The surface this binder covers has an aromatic patch of tryptophan, tyrosine, phenylalanine and histidine side chains, next to a polar stretch where a strand runs through a serine-rich loop into a helix. It belongs to a bacterial pyridoxamine 5'-phosphate oxidase N-terminal domain-containing protein. The binder is a 68-residue minibinder with two helices joined by a loop. All structures and binding effects here are computed predictions, not experimental measurements.

Target sequence: MCAVPQPAGLWRWRKGACPARLFSPAAGGPSMRGEVRLNEAEFWRKVHEVARKATWAYLATTVGDQPKVRVVHPAFEAERLWIATGRSSNKVRQIEKNPKVELFFHMGPELVHLTVTGTARFVDDIEEKKRVWNSKVFDYDLAQFWPGGPESPDFGLLLVTPSRVELTTLADMTQGLKPEVWRPHKS

Starting binder: GPTLFDVLLMYFNFEDAIERGLRRAAGLPPDPDDPIPESDFSPEEKAIQAEIARRYLAMLREYLRSQQ

Folding the sequences together gives this model.
């Protein structure tokens, strides 16, 4: 009597009064994004490690059709990305006009490339800012830069919601393997 | 004391605000390449930018002393 994923496929179905357990394609089914099946927990563990080890990311924004790039130090919280920033910075104004962004992380010497494509918004709600401040997602003491705490006049937060996350390593490239690609699930 | 990481993080977190505060403190005109005109900043915002610039310089000076 086997309601198991493997020996999967079988039988089937049996039959009748038997509690048939079907092998489920729920994990990594063919409808998954990018045509690549992912173990999402393992993927996100790798992404978080790469971001931490790379330290710096290059944040791309736009002014009209002109790309703009600068260095940031973002922090992942699960599948979303926080950037602490001064409120009067050019990147904040640019994102307010066009929320489309991309971040690129390079981690050497392994030549790991992490690309995060998504949208950013400025977070102005004080209760959300306090939650993030107290969450310790940043790997440094925010109070060193904003000593008044989450209510400091120039403490700003950008929230990046990814629409595509791509991870490539030198090993993958030398073996002709495609990048690992993640996309959010439909709600 | 502050590390190089701390100095770089201060710079990248506040970049534009630091430059505005430093130029004003030096009596220099606004940077002609700054896309935000001077009139867009309230007196309160200018004071915040001045404080940020002051804190950046203090952090940088302490870091440089530690490299002695």
């Amino acid at each position: 009597m086997c309601a198991v994923p493997q020996p999967a496929g079988l039988w089937r179905w049996r039959k009748g009064a038997c509690p048939a357990r079907l092998f489920s394609p729920a994990a990594g089914g063919p409808s998954m994004r990018g045509e690549v099946r992912l173990n999402e927990a393992e993927f996100w563990r790798k992404v978080h490690e790469v971001a931490r080890k790379a330290t710096w990311a290059y944040l791309a924004t736009t002014v009209g059709d002109q790309p703009k790039v600068r260095v940031v130090h973002p922090a992942f919280e699960a599948e979303r990305l926080w950037i602490a920033t001064g409120r009067s910075s050019n990147k904040v104004r640019q994102i307010e006009k066009n929320p489309k962004v991309e971040l690129f992380f390079h981690m050497g010497p392994e030549l790991v490339h992490l690309t995060v494509t998504g949208t950013a918004r400025f977070v102005d709600d004080i209760e959300e800012k306090k939650r993030v401040w107290n969450s310790k997602v940043f790997d440094y003491d925010l109070a060193q830069f904003w000593p008044g705490g989450p209510e400091s006049p120039d403490f700003g937060l950008l929230l990046v919601t990814p629409s595509r996350v791509e991870l490539t390593t030198l090993a993958d490239m030398t073996q002709g393997l495609k990048p690992e690609v993640w996309r959010p699930h439909k709600s | 004391g502050p590390t190089l990481f701390d100095v770089l993080l201060m710079y990248f977190n506040f970049e534009d605000a630091i430059e505005r505060g430093l130029r004003r403190a030096a009596g220099l005109p606004p940077d002609p390449d700054d896309p935000i005109p001077e009139s867009d900043f309230s007196p309160e915002e200018k004071a915040i930018q001045a404080e940020i610039a002051r804190r950046y310089l203090a952090m940088l000076r302490e870091y440089l002393r530690s490299q002695q």

Each round makes one or more substitutions in the current lead, initially the starting binder, and is compared with that lead.

Round 1 changes alanine 17 to glutamine, and the calculation is essentially indifferent. Ala17, in the first helix, only grazes the target's Ser88, whereas glutamine rests against it and hydrogen bonds to the target's Asp154. The binder's Asp16 and Arg20 lose hydrogen bonds and its Asp40 loses a salt bridge, which may cancel the gain. Alanine stays.

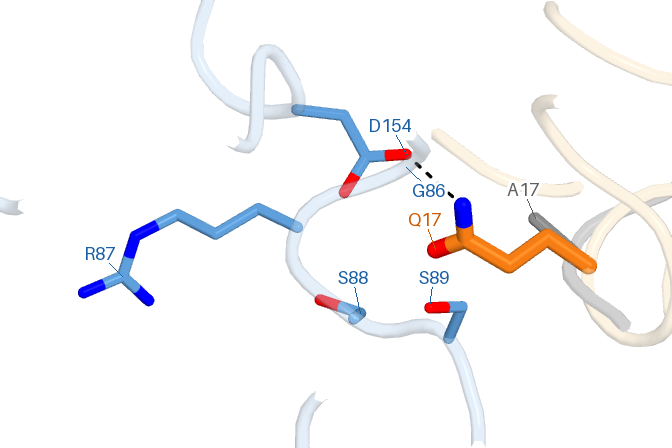
Alanine 17 to glutamine near target Ser88 and Asp154, with the old side chain gray, the new one orange and target residues blue. These views use one predicted model apiece and draw its polar contacts as dashes; the description keeps to bonds found in a majority of the models.

Round 2 pairs methionine 10 to phenylalanine with asparagine 13 to isoleucine. The calculation favors the pair, which becomes the current lead. Both sit in the first helix, and Phe10 lies against the target's Phe145 as methionine did. Ile13 keeps asparagine's contact with target Trp146 and its backbone hydrogen bond to Gly86, while adding packing on Thr85 and Phe145 and a backbone bond to Lys91. A nonpolar side chain plausibly suits these aromatic neighbors better than an amide, though neither substitution is tested alone.

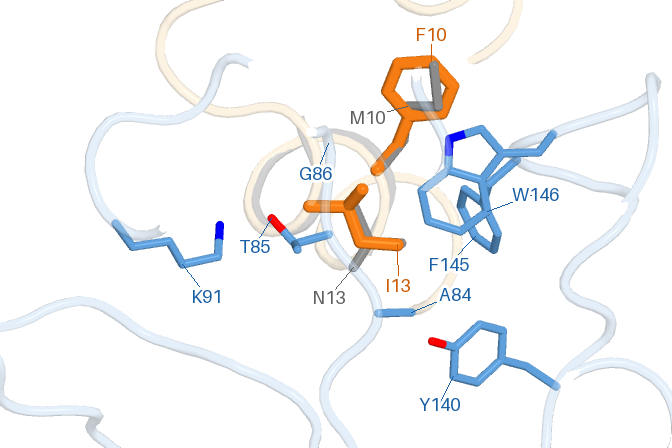
Asparagine 13 to isoleucine and methionine 10 to phenylalanine, with target Thr85, Gly86, Phe145 and Trp146.

In round 3, phenylalanine 5 to serine is disfavored. The ring, near the start of the first helix, covers the target's Thr55, Trp56 and His73. Serine scarcely reaches Trp56, and the binder's Leu9 loses that tryptophan too. The likely cost is leaving this part of the aromatic patch uncovered.

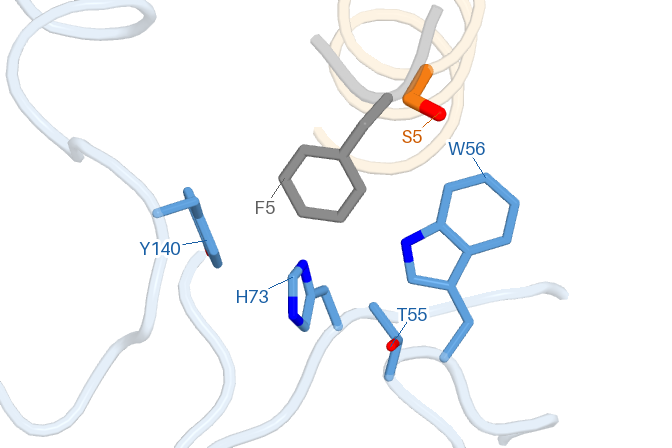
Phenylalanine 5 to serine beside target Thr55, Trp56 and His73.

Round 4 combines phenylalanine 5 to methionine with isoleucine 13 to valine, and the calculation strongly disfavors the result. Methionine retains target Trp56 but misses Thr55 and His73. Valine keeps isoleucine's packing partners, with a backbone bond to target Thr85 replacing the one to Lys91. Being hydrophobic may not be enough at position 5, but the smaller residue at 13 could also contribute.

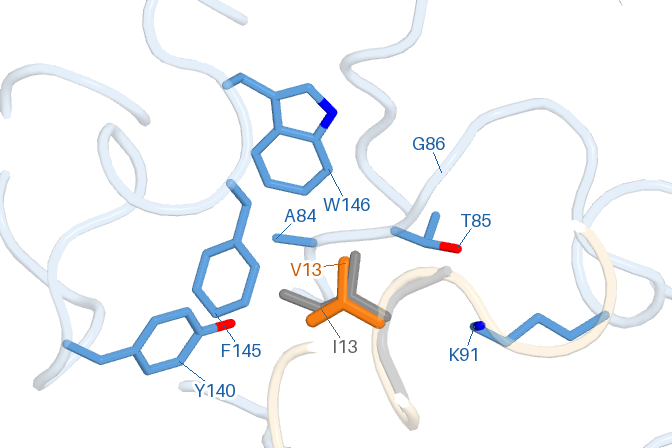
Isoleucine 13 to valine among target Thr85, Gly86, Phe145 and Trp146.

Leucine 9 to tyrosine, in round 5, is also strongly disfavored. From the first helix, Leu9 nestles among the target's Trp56, His73, Tyr140 and Phe145. Tyrosine loses Tyr140, while the binder's Phe5 comes off Thr55 and His73 and its Leu8 comes off Trp56. This suggests that the larger ring disturbs the fit of its neighbors.

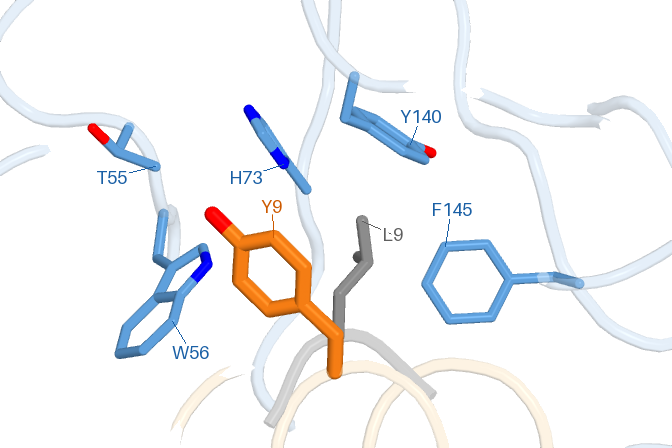
Leucine 9 to tyrosine amid target Trp56, His73, Tyr140 and Phe145.

Round 6 turns proline 35 to aspartate, a substitution the calculation favors and the new lead retains. In the binder's loop, proline simply leans on the target's Asn90. Aspartate keeps that contact and adds a backbone hydrogen bond to Asn90 and a hydrogen bond to Gln94. Unlike proline it offers a backbone NH and a polar side chain, which probably suit these amides well enough to outweigh the first helix's lost bonds to target Lys91.

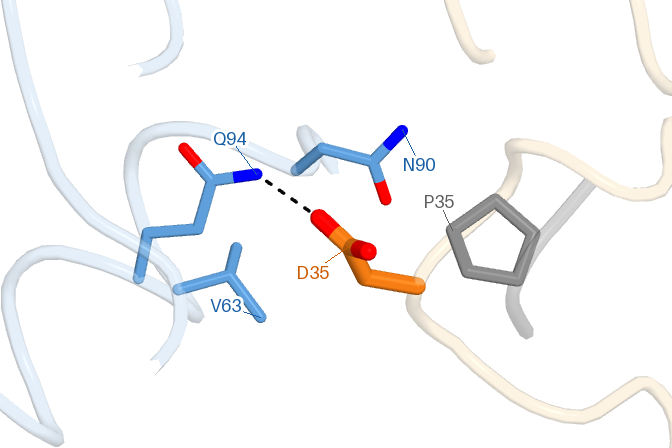
Proline 35 to aspartate next to target Asn90 and Gln94.

Round 7 makes leucine 9 to valine and glutamine 49 to threonine, together heavily disfavored. Valine no longer reaches the target's His73, and the binder's Phe5 loses Thr55. In the second helix, Gln49 only brushes target Ser88 and threonine has no lasting contact. An underfilled site at position 9 seems the likelier problem, although both new residues are also beta-branched and less comfortable in helices.

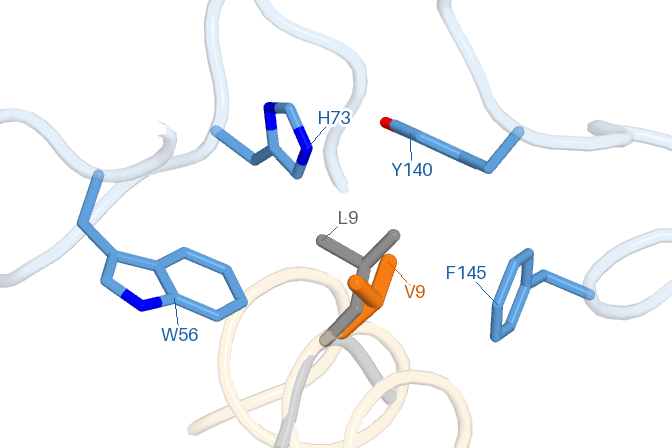
Leucine 9 to valine with target Trp56, His73, Tyr140 and Phe145.

Round 8 takes aspartate 6 to serine and arginine 55 to methionine. The calculation strongly disfavors this variant and cannot place it reliably on the target. In the lead, Asp6 in the first helix hydrogen bonds to target Gln144, while Arg55 in the second bonds to the backbone of Gln144 and Phe145 and lies against Pro147. Removing both polar attachments at this edge may be too much, but there are no dependable new contacts to confirm it.

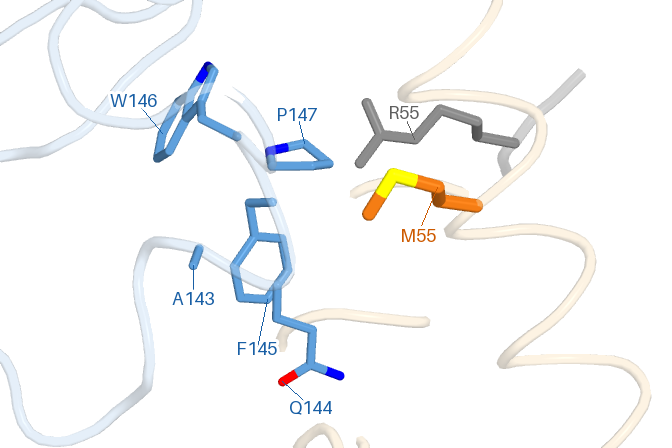
Arginine 55 to methionine, laid onto the lead's pose, near target Gln144, Phe145 and Pro147.

Round 9 brings together phenylalanine 5 to serine, isoleucine 13 to valine and aspartate 35 to serine, and is strongly disfavored. Ser5 again leaves the target's Thr55 and His73 and hardly meets Trp56. Val13 retains the lead's contacts, and Ser35 still bonds to target Gln94 but loses the backbone bond to Asn90. Ser5 is already costly alone, and the other substitutions' shares cannot be separated.

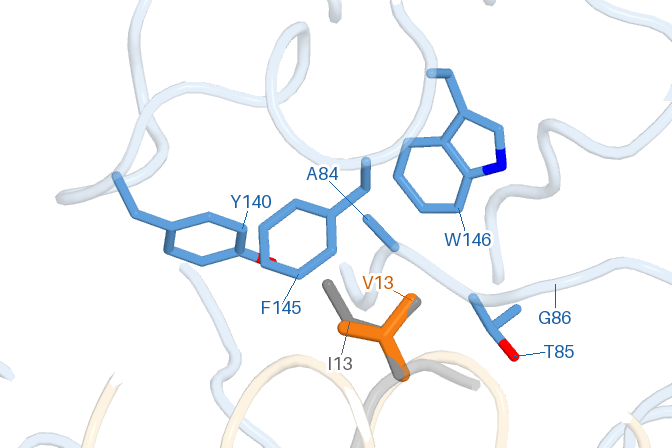
Isoleucine 13 to valine beside target Thr85, Gly86, Phe145 and Trp146.

In round 10, leucine 9 to valine, isoleucine 36 to methionine and arginine 55 to alanine are disfavored by a wide margin. Valine again falls short of the target's His73, while Met36 in the loop rests on target Arg93 as isoleucine did. Alanine gives up all of Arg55's contacts, and the binder's Ile48 and Ile52 leave target Pro153 and Asp154. Looser packing by either helix could be responsible.

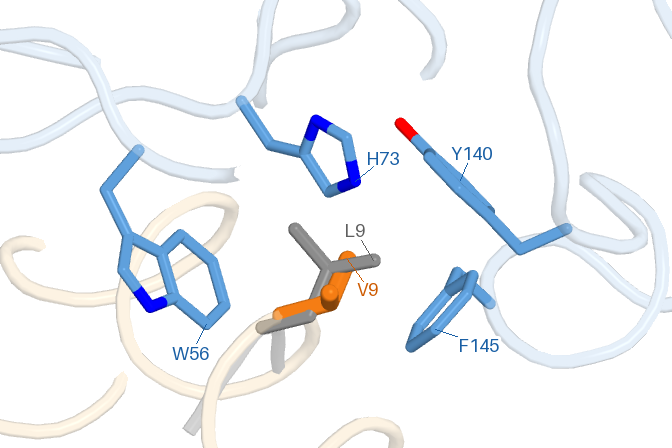
Leucine 9 to valine facing target Trp56, His73, Tyr140 and Phe145.

Round 11 changes phenylalanine 12 to tryptophan, aspartate 16 to asparagine and aspartate 35 to isoleucine. The calculation strongly disfavors the combination. In the first helix, Trp12 keeps phenylalanine's packing on target Trp56 and Val71, but Asn16 loses Ser89 and the bond to Asn90's backbone, keeping the other bond to Asn90. Ile35 touches target Asn90 and Gln94 without hydrogen bonding to either. Poorer polar pairing is a reasonable explanation, though the bulkier Trp12 may matter too, since the binder's Leu8 leaves Trp56.

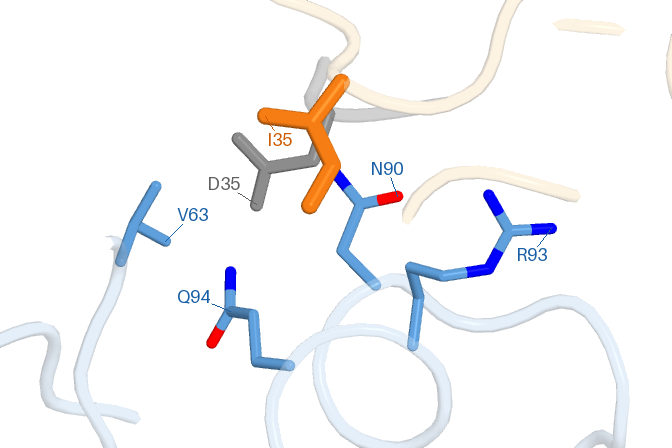
Aspartate 35 to isoleucine near target Asn90, Arg93 and Gln94.

Round 12, aspartate 40 to glutamate, is neither favored nor disfavored. Either acid at this loop position forms a salt bridge with the target's Arg93, so the extra length seems to matter little. The lead keeps aspartate.

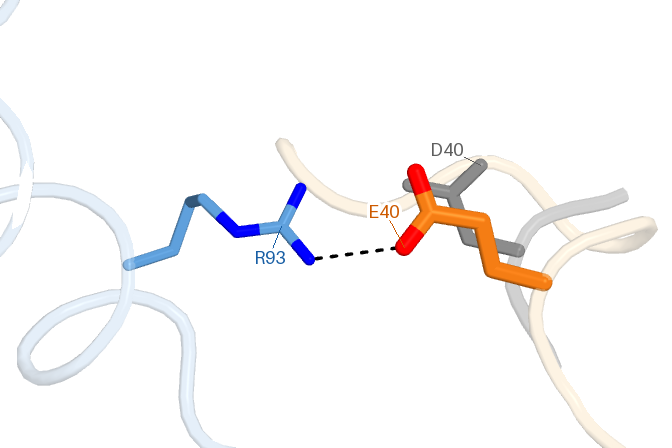
Aspartate 40 to glutamate opposite target Arg93.

Round 13 makes alanine 17 to glutamate, glutamate 19 to aspartate and aspartate 40 to glutamate. This set is favored by the calculation, and all three pass into the lead. Where alanine barely met the target, Glu17 lies against Gly86 and hydrogen bonds to Ser88 and to the backbone of Ser88 and Ser89. A carboxylate is well suited to accepting bonds from a loop's NH and hydroxyl groups. Position 19 makes no lasting target contact either way, and Glu40, neutral alone, keeps its salt bridge. Glu17 is therefore the likeliest contributor, though it is not isolated here.

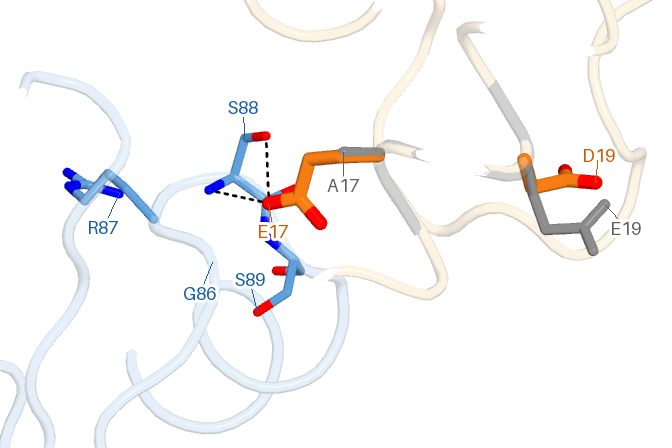
Alanine 17 to glutamate and glutamate 19 to aspartate, with target Gly86, Ser88 and Ser89.

Round 14 tries leucine 9 to phenylalanine with glutamine 49 to tyrosine, and the calculation disfavors it. Phe9 touches the same target residues as leucine, but the binder's Phe5 loses His73 and its Leu8 loses Trp56, echoing the disturbance seen with tyrosine at 9. Tyr49 also forfeits the hydrogen bond that Gln49 makes to target Ser88 in this lead. Either could account for the outcome.

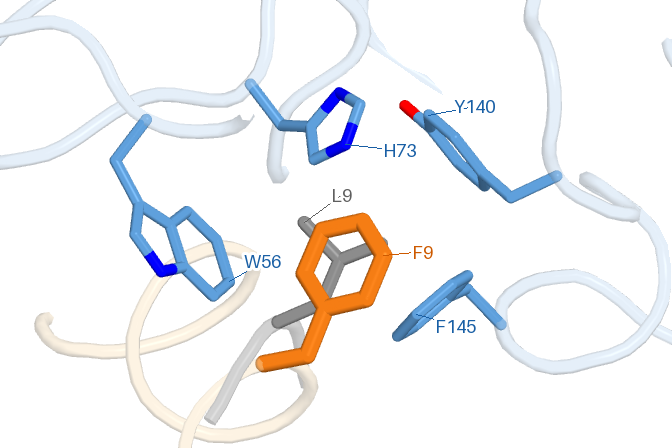
Leucine 9 to phenylalanine among target Trp56, His73, Tyr140 and Phe145.

In round 15, glutamate 17 to arginine is disfavored. Arginine forms a salt bridge with the target's Asp154 but abandons the bonds to Ser88 and Ser89, and the binder's Ile13 loses Thr85. Since glutamine also reaches Asp154 without benefit, hydrogen bonding to the serine loop appears to be the better use of this position.

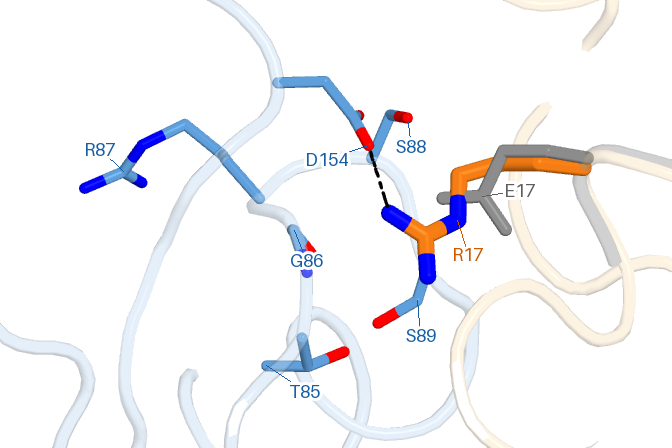
Glutamate 17 to arginine near target Ser88, Ser89 and Asp154.

Round 16 joins isoleucine 36 to histidine with arginine 55 to threonine, and the calculation shows no clear preference, leaving the lead unchanged. Histidine keeps the contact with target Arg93 and adds hydrogen bonds to Asn90 and the backbone of Ser88. Threonine loses everything Arg55 held. A gain may be offsetting a loss, or Arg55 may matter little. Either way, its removal alone need not explain rounds 8 and 10.

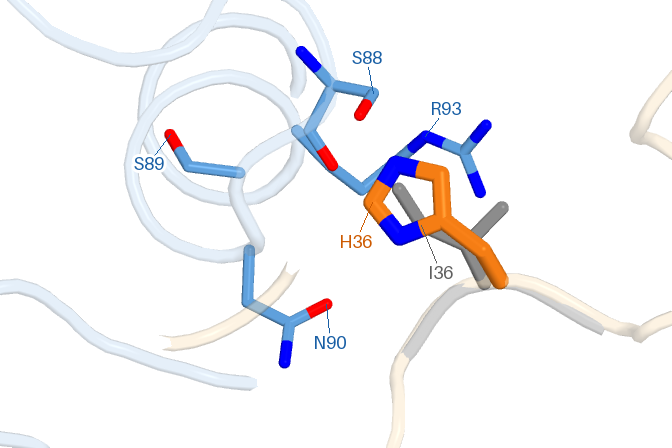
Isoleucine 36 to histidine beside target Ser88, Asn90 and Arg93.

Round 17 changes phenylalanine 41 to isoleucine and glutamine 49 to lysine, which the calculation disfavors. Phe41, in the loop, only skims the target's Ser88, and isoleucine makes no lasting contact. Lys49 loses glutamine's hydrogen bond to that serine. The missing bond may contribute, but these small contact changes do not fully explain the result.

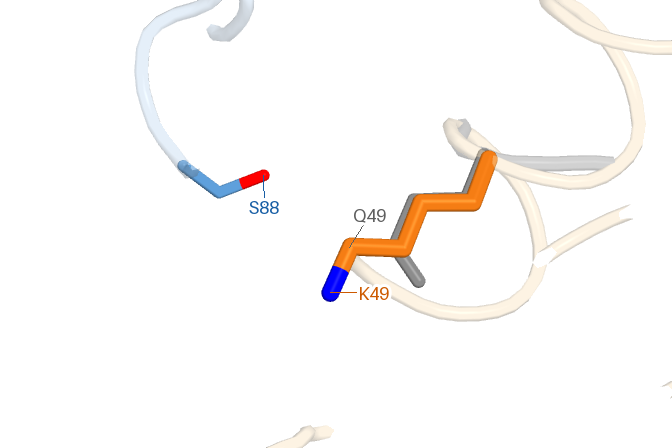
Glutamine 49 to lysine next to target Ser88.

The best design overall is the lead from round 13, carrying Phe10, Ile13, Glu17, Asp19, Asp35 and Glu40. The calculation strongly favors it over the starting binder and models its interface with confidence.

Final binder: GPTLFDVLLFYFIFEDEIDRGLRRAAGLPPDPDDDIPESEFSPEEKAIQAEIARRYLAMLREYLRSQQ

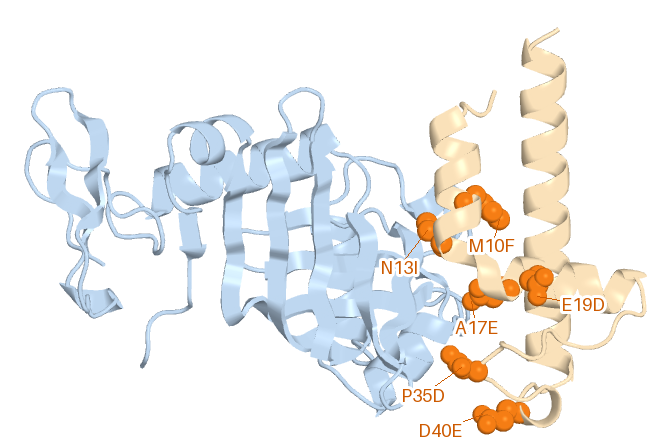
The final complex, with the target pale blue, the binder pale orange and side chains that differ from the start as orange spheres.

For this target, the predictions favor a first helix whose nonpolar side chains closely fit the aromatic patch. That means phenylalanine at binder position 5 over target Thr55, Trp56 and His73, leucine at 9 among Trp56, His73, Tyr140 and Phe145, and Phe10 with Ile13 against the Phe145 and Trp146 region. The binder's Leu8, Phe12 and Phe14 complete that face. Avoid serine or methionine at 5, valine or an aromatic ring at 9, and valine at 13, bearing in mind that most of these appear only in combinations.

Along the polar stretch, the predictions favor well-placed acids: glutamate rather than arginine at binder position 17 for target Ser88 and Ser89, aspartate at 16 and 35 for Asn90 and Gln94, and either acid at 40 for Arg93. Gln49 is worth keeping, as is Asp6, while Arg55 can be replaced at least when His36 accompanies it. Above all, the calculations favor additions that preserve the existing packing and the hydrogen bonds to the serine loop.